The starting design is an antibody Fv that sits against an ArsR family transcriptional regulator from a Candidatus Diapherotrites archaeon, using both variable domains. Structures and outcomes alike are computational predictions, with nothing measured in the laboratory.

Target sequence: MKQIPNSLFVEFLGDYPLIRVLDFLIENRIFDYSKKDICKYADVSWNTLEDFWDGLEKNGLVTHTRKVGKANMYKLNTANPMANQLIELDKALMKQAMDKLDEHEKVKIVARSH

Starting design: VH: DVQLQESGPSLVKPSQTLSLTCSVTGDSLSINGVSWIRKFPGNRLEYMGYVILFGFTNYNPSLKSRISITRDTSKNQYYLDLNSVTTEDTATYYCANNNLDYWGQGTLVTVSA VL: DIVLTQSPATLSVTPGNSVSLSCRASQSVGSYLHWYQQKSHESPRLLIKYASTLESGIPSRFRGRGRGTRFRLSINSVETEDFGMYFCQQSYGNHPTFGGGTKLEIK

Backbone model:
Amino acid sequence: MKQIPNSLFVEFLGDYPLIRVLDFLIENRIFDYSKKDICKYADVSWNTLEDFWDGLEKNGLVTHTRKVGKANMYKLNTANPMANQLIELDKALMKQAMDKLDEHEKVKIVARSH
Amino acid sequence: DVQLQESGPSLVKPSQTLSLTCSVTGDSLSINGVSWIRKFPGNRLEYMGYVILFGFTNYNPSLKSRISITRDTSKNQYYLDLNSVTTEDTATYYCANNNLDYWGQGTLVTVSA
Amino acid sequence: DIVLTQSPATLSVTPGNSVSLSCRASQSVGSYLHWYQQKSHESPRLLIKYASTLESGIPSRFRGRGRGTRFRLSINSVETEDFGMYFCQQSYGNHPTFGGGTKLEIK
């Protein structure tokens, strides 16, 4: 099965498990997820997630929301200034990519007309 | 395009701290973090760790007690400090972007009495 | 740590012949397996990312395949410029690890 192309966030910061998890939580920040779901959608093993999860909680980057059955649910803590700066970085990367395309397309059009 | 270059001493005595600098030039928005990798005699590569956004780091557990990777945001420079070196730390040291597709030239560091 | 085992350690080949290099992971890494070439006195050069995606500027004679724990790098019609070290590297685990390398040398 072929790899889905990485987001600009992952490409900029590096394709590490921590970054894949942050990328997923940022993109899906209005929803909460179990750690099992996060492993599945961010393509990270349980053992790898456990290596850094406590750090994410202690630094306040993720927050517990509710319990569904036996599963604890979590989401990106958008009350945390660090989380908001990560969101703004993601937005800035998207804007930069769109601006470069527009400039490149305009330059190509002008060059062809001469 | 991005270019990385390692600098620092080529000879370090045992028990001292090895300190290296990675200088990044080119499009600064394409680099927001650096990885350090070393190649031992015998061609074995070891990933040492990274620093990214706001100073987040991740270190190889085998080095965690001795390693520090830091960043100077004003100079676009990244630093590797490896404490308490021994002759087993003799290697060529590379810095690279975090996706490991842009590498510096490498700098040989010899640890010898 | 996820251990990557490369074989053979050394592979001797006459230019023009094709070769295949092996990388095995101690646990599944999915498709998070990358291949590098390192020639004498040069830095590592990324060849293949995510098991099978050819990096920009790399000749099409290089091909990667595999998933999970077993990966191969193939070089069709080896050229003299291809001699050197080849390393696999995984990015699935919390920190990357490299294989021990395969030396491709002239027969």

Numbering runs sequentially along each chain, without an antibody scheme, and binder residues are marked VH or VL. Target Tyr16, in a loop, lies against VH Tyr50, VH Asn98 and VL Pro96 and forms hydrogen bonds with VH Ser35, VH Tyr47 and the VH Asn98 backbone. In CDR-H2, VH Ile52, Leu53, Phe54 and Phe56 cover a largely nonpolar target surface that includes Leu13, Ile19, Leu61, Met82 and Leu86. VL faces a more polar region around target Asp15, Arg20 and Asp43. Each round makes replacements in the parent sequence, meaning the best design up to that point, and is compared with it.

Round 1 assesses VH Ile31Tyr, and the binder is predicted to underperform the parent sequence. The CDR-H1 isoleucine only grazes target Phe12, and the tyrosine cannot be placed reliably. So marginal a contact does not explain the loss. Isoleucine stays.

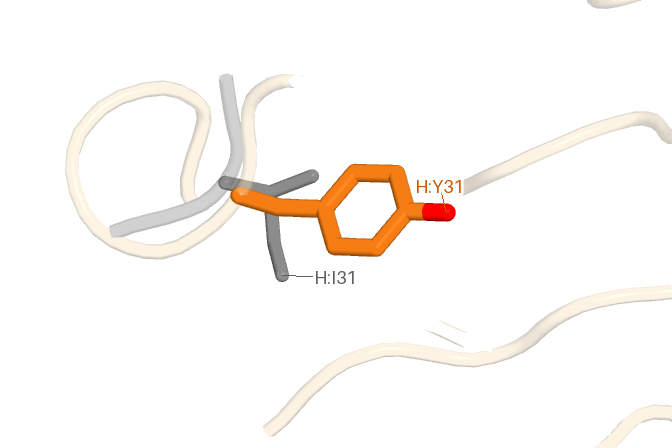
VH Ile31Tyr, with the old side chain in gray and the new one in orange; target residues, blue in close-ups, are too distant to be drawn here. In every panel, a dashed line is a polar contact in that particular model; some don't hold up in repeat predictions, and the text doesn't count them.

In round 2, the model suggests that VH Tyr50Asp leaves affinity for the target far lower than before. The CDR-H2 tyrosine rests against target Tyr16, whereas the position of the aspartate is uncertain. A plausible cause is that nonpolar contact gives way to a carboxylate, which is costly to shield from water beside an aromatic ring. The replacement is dropped.

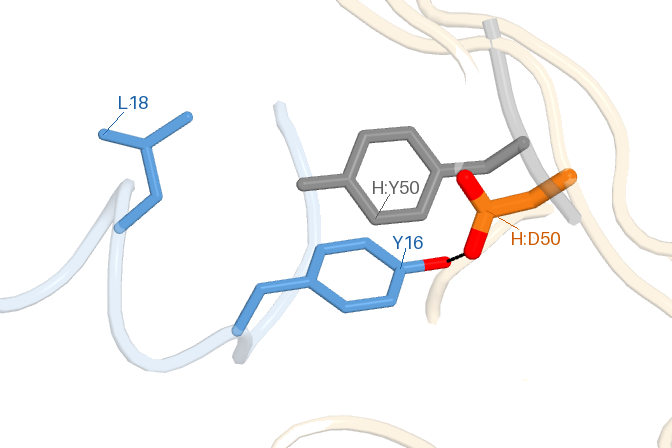
VH Tyr50Asp with target Tyr16 and Leu18.

Round 3 places VH Asn98Leu on the binder, and predicted binding is essentially flat against the parent sequence. The CDR-H3 asparagine hydrogen-bonds to the backbone of target Leu13. Leucine trades that bond for packing against the same residue, while keeping both the contact and the main-chain hydrogen bond with target Tyr16. Next door, VH Asn99 loses its bond to the target Asp15 backbone. The added packing may offset the lost polar contacts, and the parent sequence is unchanged.

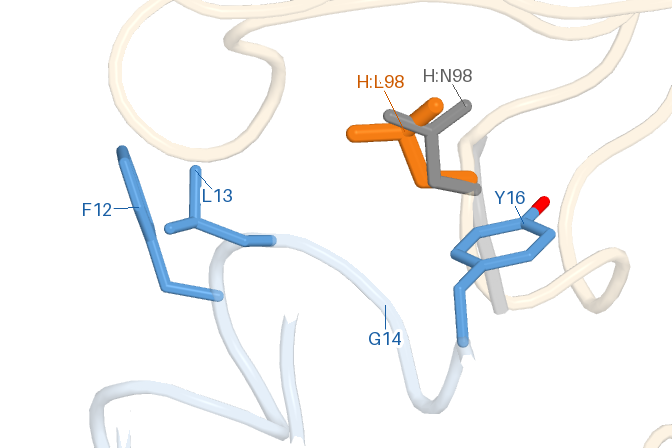
VH Asn98Leu with target Phe12, Leu13, Gly14 and Tyr16.

For the binder in complex with the target, VH Phe56Val in round 4 is a predicted affinity-reducing change. The CDR-H2 phenylalanine lies against target Leu61 and Met82. No dependable geometry emerges for valine, but its short, branched side chain probably cannot reach as far across this hydrophobic surface. Phenylalanine is retained.

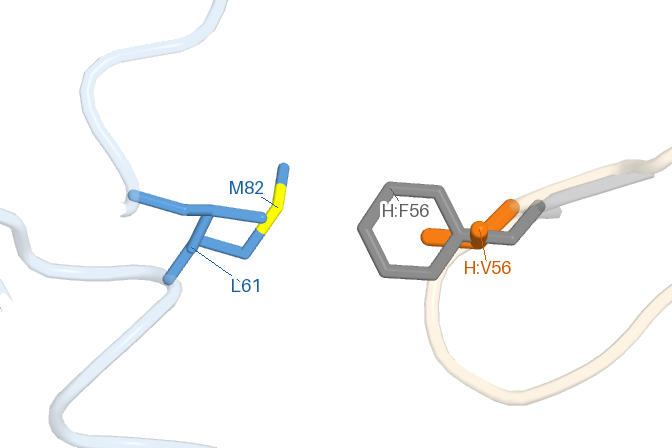
VH Phe56Val with target Leu61 and Met82.

Round 5 sets VL Tyr32Phe against the parent sequence, and the variant is expected to bind much more weakly. The CDR-L1 tyrosine contacts target Asp15, Arg20 and Asp43 and hydrogen-bonds to the last of these. Phenylalanine lacks only the hydroxyl, so although its placement is unresolved, the result suggests that this group matters greatly among the charged residues. The replacement is discarded.

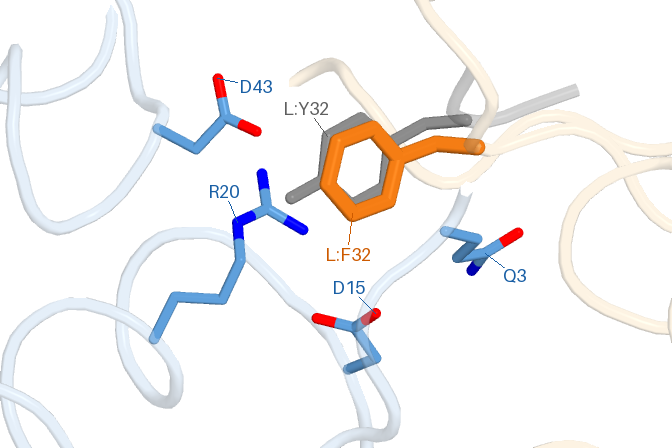
VL Tyr32Phe with target Gln3, Asp15, Arg20 and Asp43.

Round 6 assesses VH Asn98His together with VL Tyr32Asp, and the modelled binder underperforms the parent sequence. Neither new side chain is positioned with confidence. Histidine may fit poorly where asparagine engages target Leu13 and Tyr16, and aspartate would bring negative charge toward target Asp15 and Asp43. The two effects cannot be separated, and the contacts do not explain why the loss is smaller than with VL Tyr32Phe alone. Neither replacement is kept.

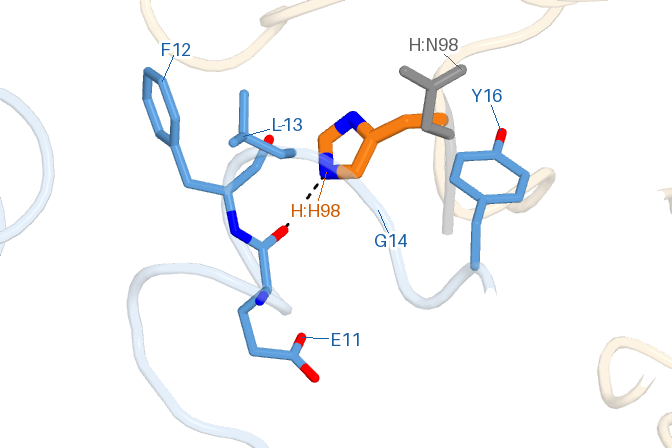
VH Asn98His with target Glu11, Phe12, Leu13, Gly14 and Tyr16.

Round 7 combines VH Asn32Asp, VH Phe54Leu, VL Tyr32Phe and VL Gly93Pro, which the model suggests leave affinity far lower than before. In the parent sequence, VH Asn32 meets target Phe12, VH Phe54 meets target Met82 and Gln85, and VL Gly93 skims target Pro17 and Thr48. The new contacts cannot be assigned. VL Tyr32Phe causes a large predicted loss by itself and could account for this one, so little can be inferred about its companions. All four are set aside.

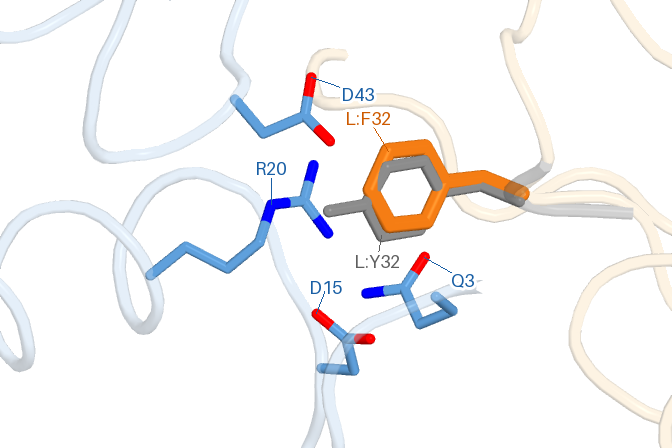
VL Tyr32Phe, with the variant laid onto the earlier design's pose, beside target Gln3, Asp15, Arg20 and Asp43.

Round 8 puts VL Ser31Asn and VL Tyr92Leu on the binder, with computed binding down relative to the parent sequence. The CDR-L1 serine has only glancing contact with target Met1 and Gln3. The CDR-L3 tyrosine lies against target Ser45, hydrogen-bonds to its backbone, and bonds to target Arg20 through its own main chain. Losing the tyrosine seems the likelier cause, but neither replacement is tested alone or reliably placed. Both are dropped.

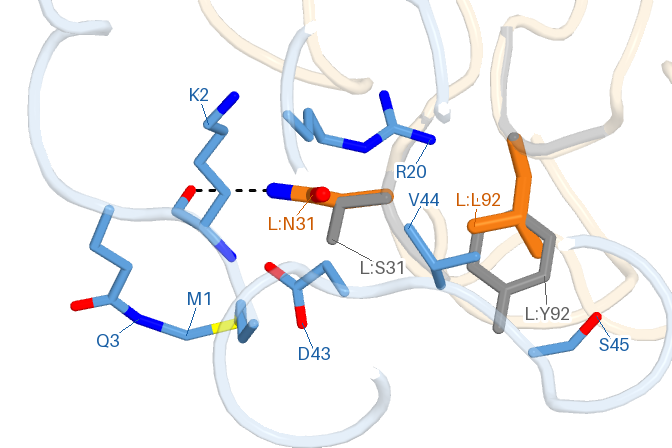
VL Tyr92Leu and VL Ser31Asn with target residues including Met1, Gln3, Arg20, Asp43 and Ser45.

In round 9, VH Phe54Trp paired with VL Tyr32Leu is a strongly affinity-reducing change in the modelled complex. The arrangement of both new residues is uncertain. Leucine cannot supply the tyrosine's hydrogen bond to target Asp43, which may be explanation enough. Whether the larger tryptophan suits target Met82 and Gln85 remains open, and the parent sequence stands.

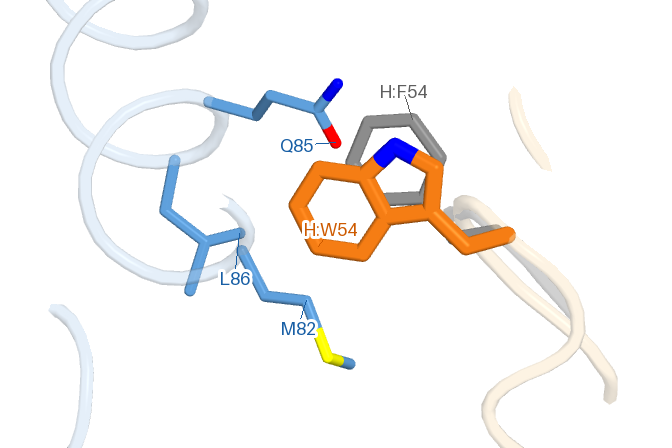
VH Phe54Trp with target Met82, Gln85 and Leu86.

Round 10 compares VL Gly30Arg with the parent sequence, and the variant is predicted to bind much more tightly. The CDR-L1 glycine makes no consistent contact with the target, whereas arginine forms a salt bridge with target Asp43. Elsewhere, VH Phe56 gains contact with target Leu18, and VH Asn99 loses its bond to the target Asp15 backbone. The gain probably comes from a long, positively charged side chain reaching an acidic group from a previously unused position. VL Arg30 is carried forward.

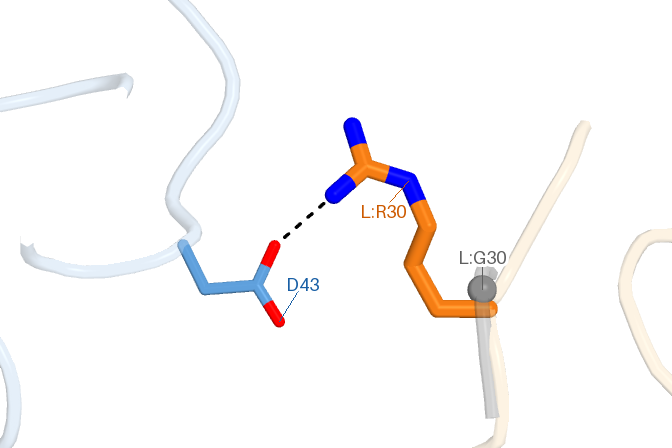
VL Gly30Arg with target Asp43.

Round 11 assesses VL Ser91Arg and VL Asn94His, both in CDR-L3, and the binder is predicted to outperform the parent sequence. The serine only brushes target Asp15, Pro17 and Arg20, while arginine lies against target Tyr16. The asparagine contacts target Thr48 and Asp51, while histidine contacts target Asp51 and Phe52. VH Phe56 also picks up target Leu22. Added packing against aromatic rings may underlie the gain, although neither replacement can be credited separately. Both enter the parent sequence.

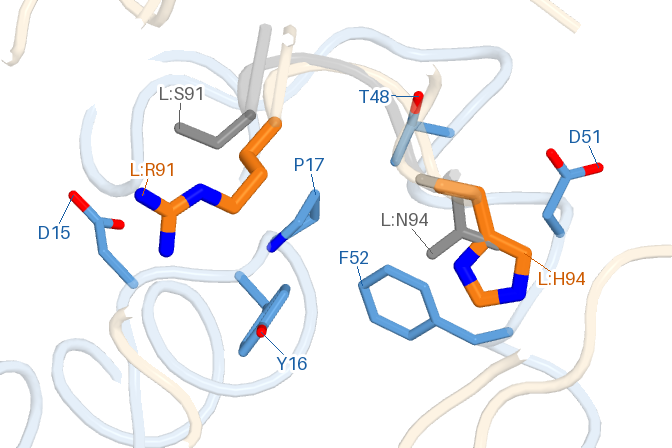
VL Asn94His and VL Ser91Arg with target Asp15, Tyr16, Pro17, Thr48, Asp51 and Phe52.

Round 12 brings together VH Asn32Phe, VH Tyr50Pro, VH Asn58Leu and VL Pro96Leu, and the model suggests that they leave affinity higher than before. In CDR-H1, VH Phe32 contacts target Phe12 and Leu13, as the asparagine does in the parent sequence. VH Pro50 and VL Leu96 maintain their predecessors' contact with target Tyr16, and VH Leu58 joins them from a CDR-H2 position that previously had no stable contact. VH Phe56 exchanges target Leu22 for Leu56 and Asn59. VL Arg91 gives up target Tyr16 for a hydrogen bond to the target Asp15 backbone, and VL Tyr50 stops packing against that aspartate.

A more hydrophobic enclosure for target Tyr16 is a reasonable interpretation, though no replacement is isolated. The tolerance of proline in this setting suggests that VH position 50 needs nonpolar contact more than an aromatic ring. All four replacements are carried forward.

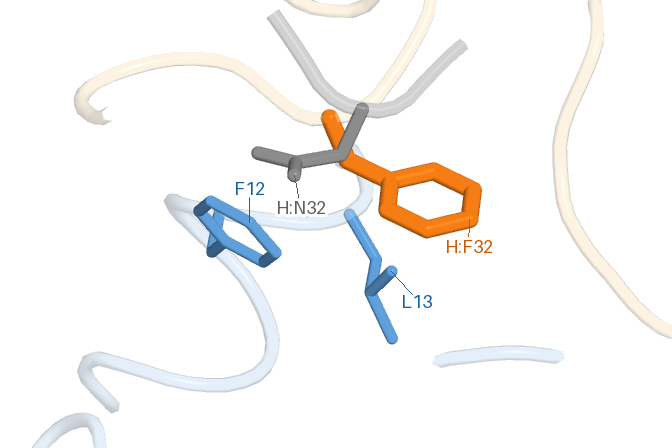
VH Asn32Phe with target Phe12 and Leu13.

With VH Phe32Val on the binder in round 13, computed binding is about level with the parent sequence. Valine keeps the contact with target Phe12 but loses target Leu13. CDR-H2 contacts also shift: VH Leu53 takes over target Tyr16 from VH Ile52, VH Phe54 exchanges target Met82 for Leu13 and Ile19, and VH Phe56 loses target Asn59. This repacking may compensate for the smaller side chain. Phenylalanine stays, although its ring appears dispensable.

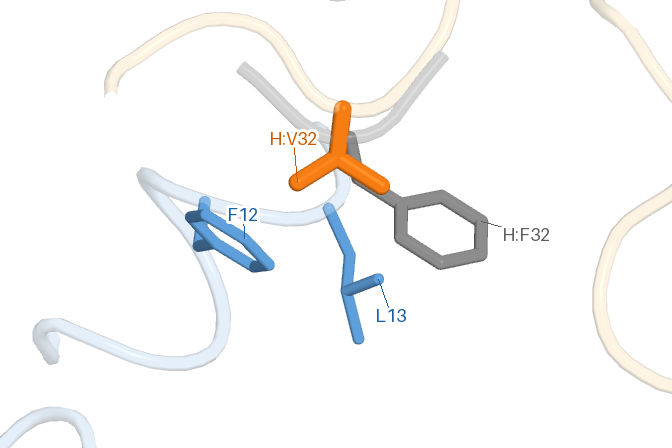
VH Phe32Val with target Phe12 and Leu13.

For the binder in the complex, VH Ile31Val in round 14 is predicted to be an affinity-neutral change. Both side chains only graze target Phe12, so removing one carbon presumably alters little at the interface. The parent sequence keeps isoleucine.

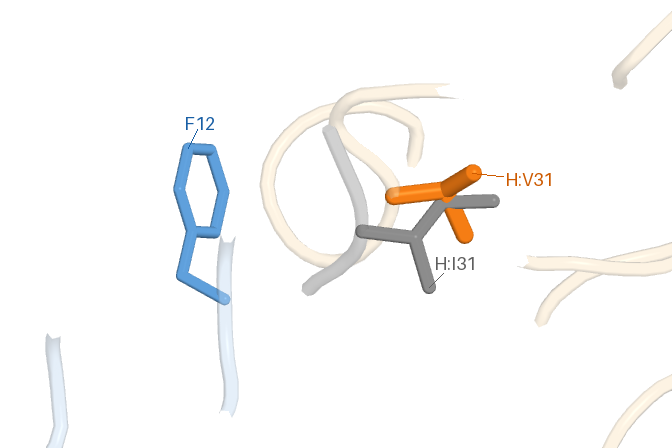
VH Ile31Val with target Phe12.

Round 15 sets VH Leu29Asp, VH Ile31Val, VL Tyr32Ile and VL His94Asp against the parent sequence, and the variant is expected to bind far more weakly. VH position 29 remains in marginal contact with target Phe12, while VH Val31 has no persistent contact. VL Ile32 loses the tyrosine's hydrogen bond to target Asp43 and merely skims target Asp15, Arg20 and Asp43. VL Asp94 trades packing against target Asp51 and Phe52 for packing and a hydrogen bond with target Thr48, and its charge lies close to that of target Asp51. The missing tyrosine and this repulsion are the likeliest causes, though their shares are unknown. None of the replacements is adopted.

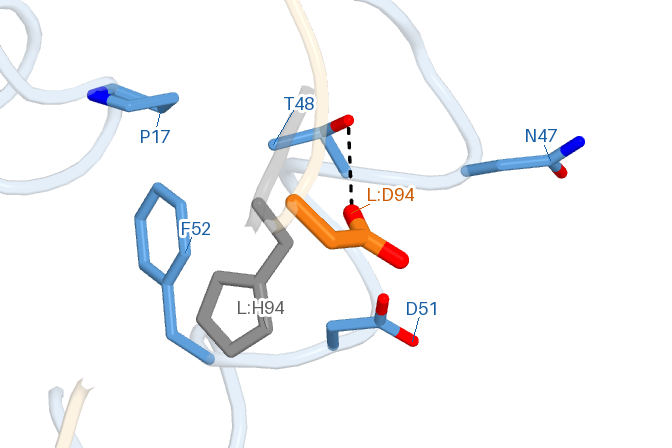
VL His94Asp with target Pro17, Asn47, Thr48, Asp51 and Phe52.

The best design overall is that of round 12, which carries VH Asn32Phe, Tyr50Pro and Asn58Leu together with VL Gly30Arg, Ser91Arg, Asn94His and Pro96Leu. Its interface is modelled with confidence, and it is predicted to bind far better than the starting design.

Final design: VH: DVQLQESGPSLVKPSQTLSLTCSVTGDSLSIFGVSWIRKFPGNRLEYMGPVILFGFTLYNPSLKSRISITRDTSKNQYYLDLNSVTTEDTATYYCANNNLDYWGQGTLVTVSA VL: DIVLTQSPATLSVTPGNSVSLSCRASQSVRSYLHWYQQKSHESPRLLIKYASTLESGIPSRFRGRGRGTRFRLSINSVETEDFGMYFCQQRYGHHLTFGGGTKLEIK

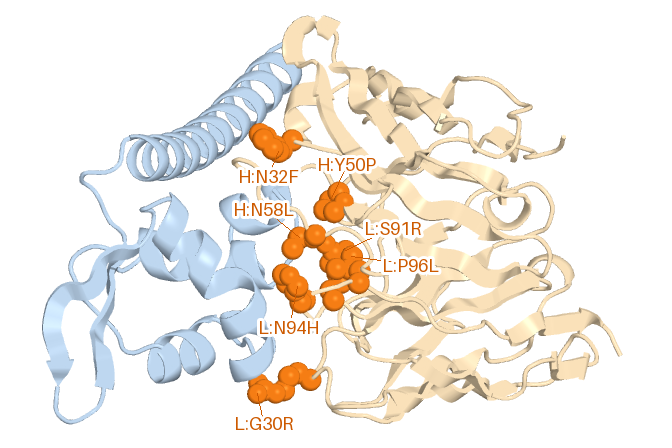
The whole final complex, with the target in pale blue, the binder in pale orange and side chains that differ from the start as orange spheres.

The predictions favor a binder that surrounds target Tyr16 with nonpolar side chains, here VH Pro50, Ile52 and Leu58 and VL Leu96, while offering it hydrogen bonds from VH Ser35, Tyr47 and Asn98. On the adjoining, mostly helical surface they favor large hydrophobic residues, as at VH Leu53, Phe54 and Phe56, with direct evidence for the last. On the polar side, the clearest preferences are tyrosine at VL 32 and arginine at VL 30, both engaging target Asp43. VL Arg91 and His94 are favored as a pair near target Asp15 and Asp51, and VL Tyr92 appears worth keeping against target Ser45. There is some latitude for valine at VH 31 or 32 and leucine at VH 98. The predictions disfavor removing the VL Tyr32 hydroxyl, shortening VH Phe56 to valine, placing tyrosine at VH 31, and introducing aspartate at VH 50 or, less certainly, at VL 94.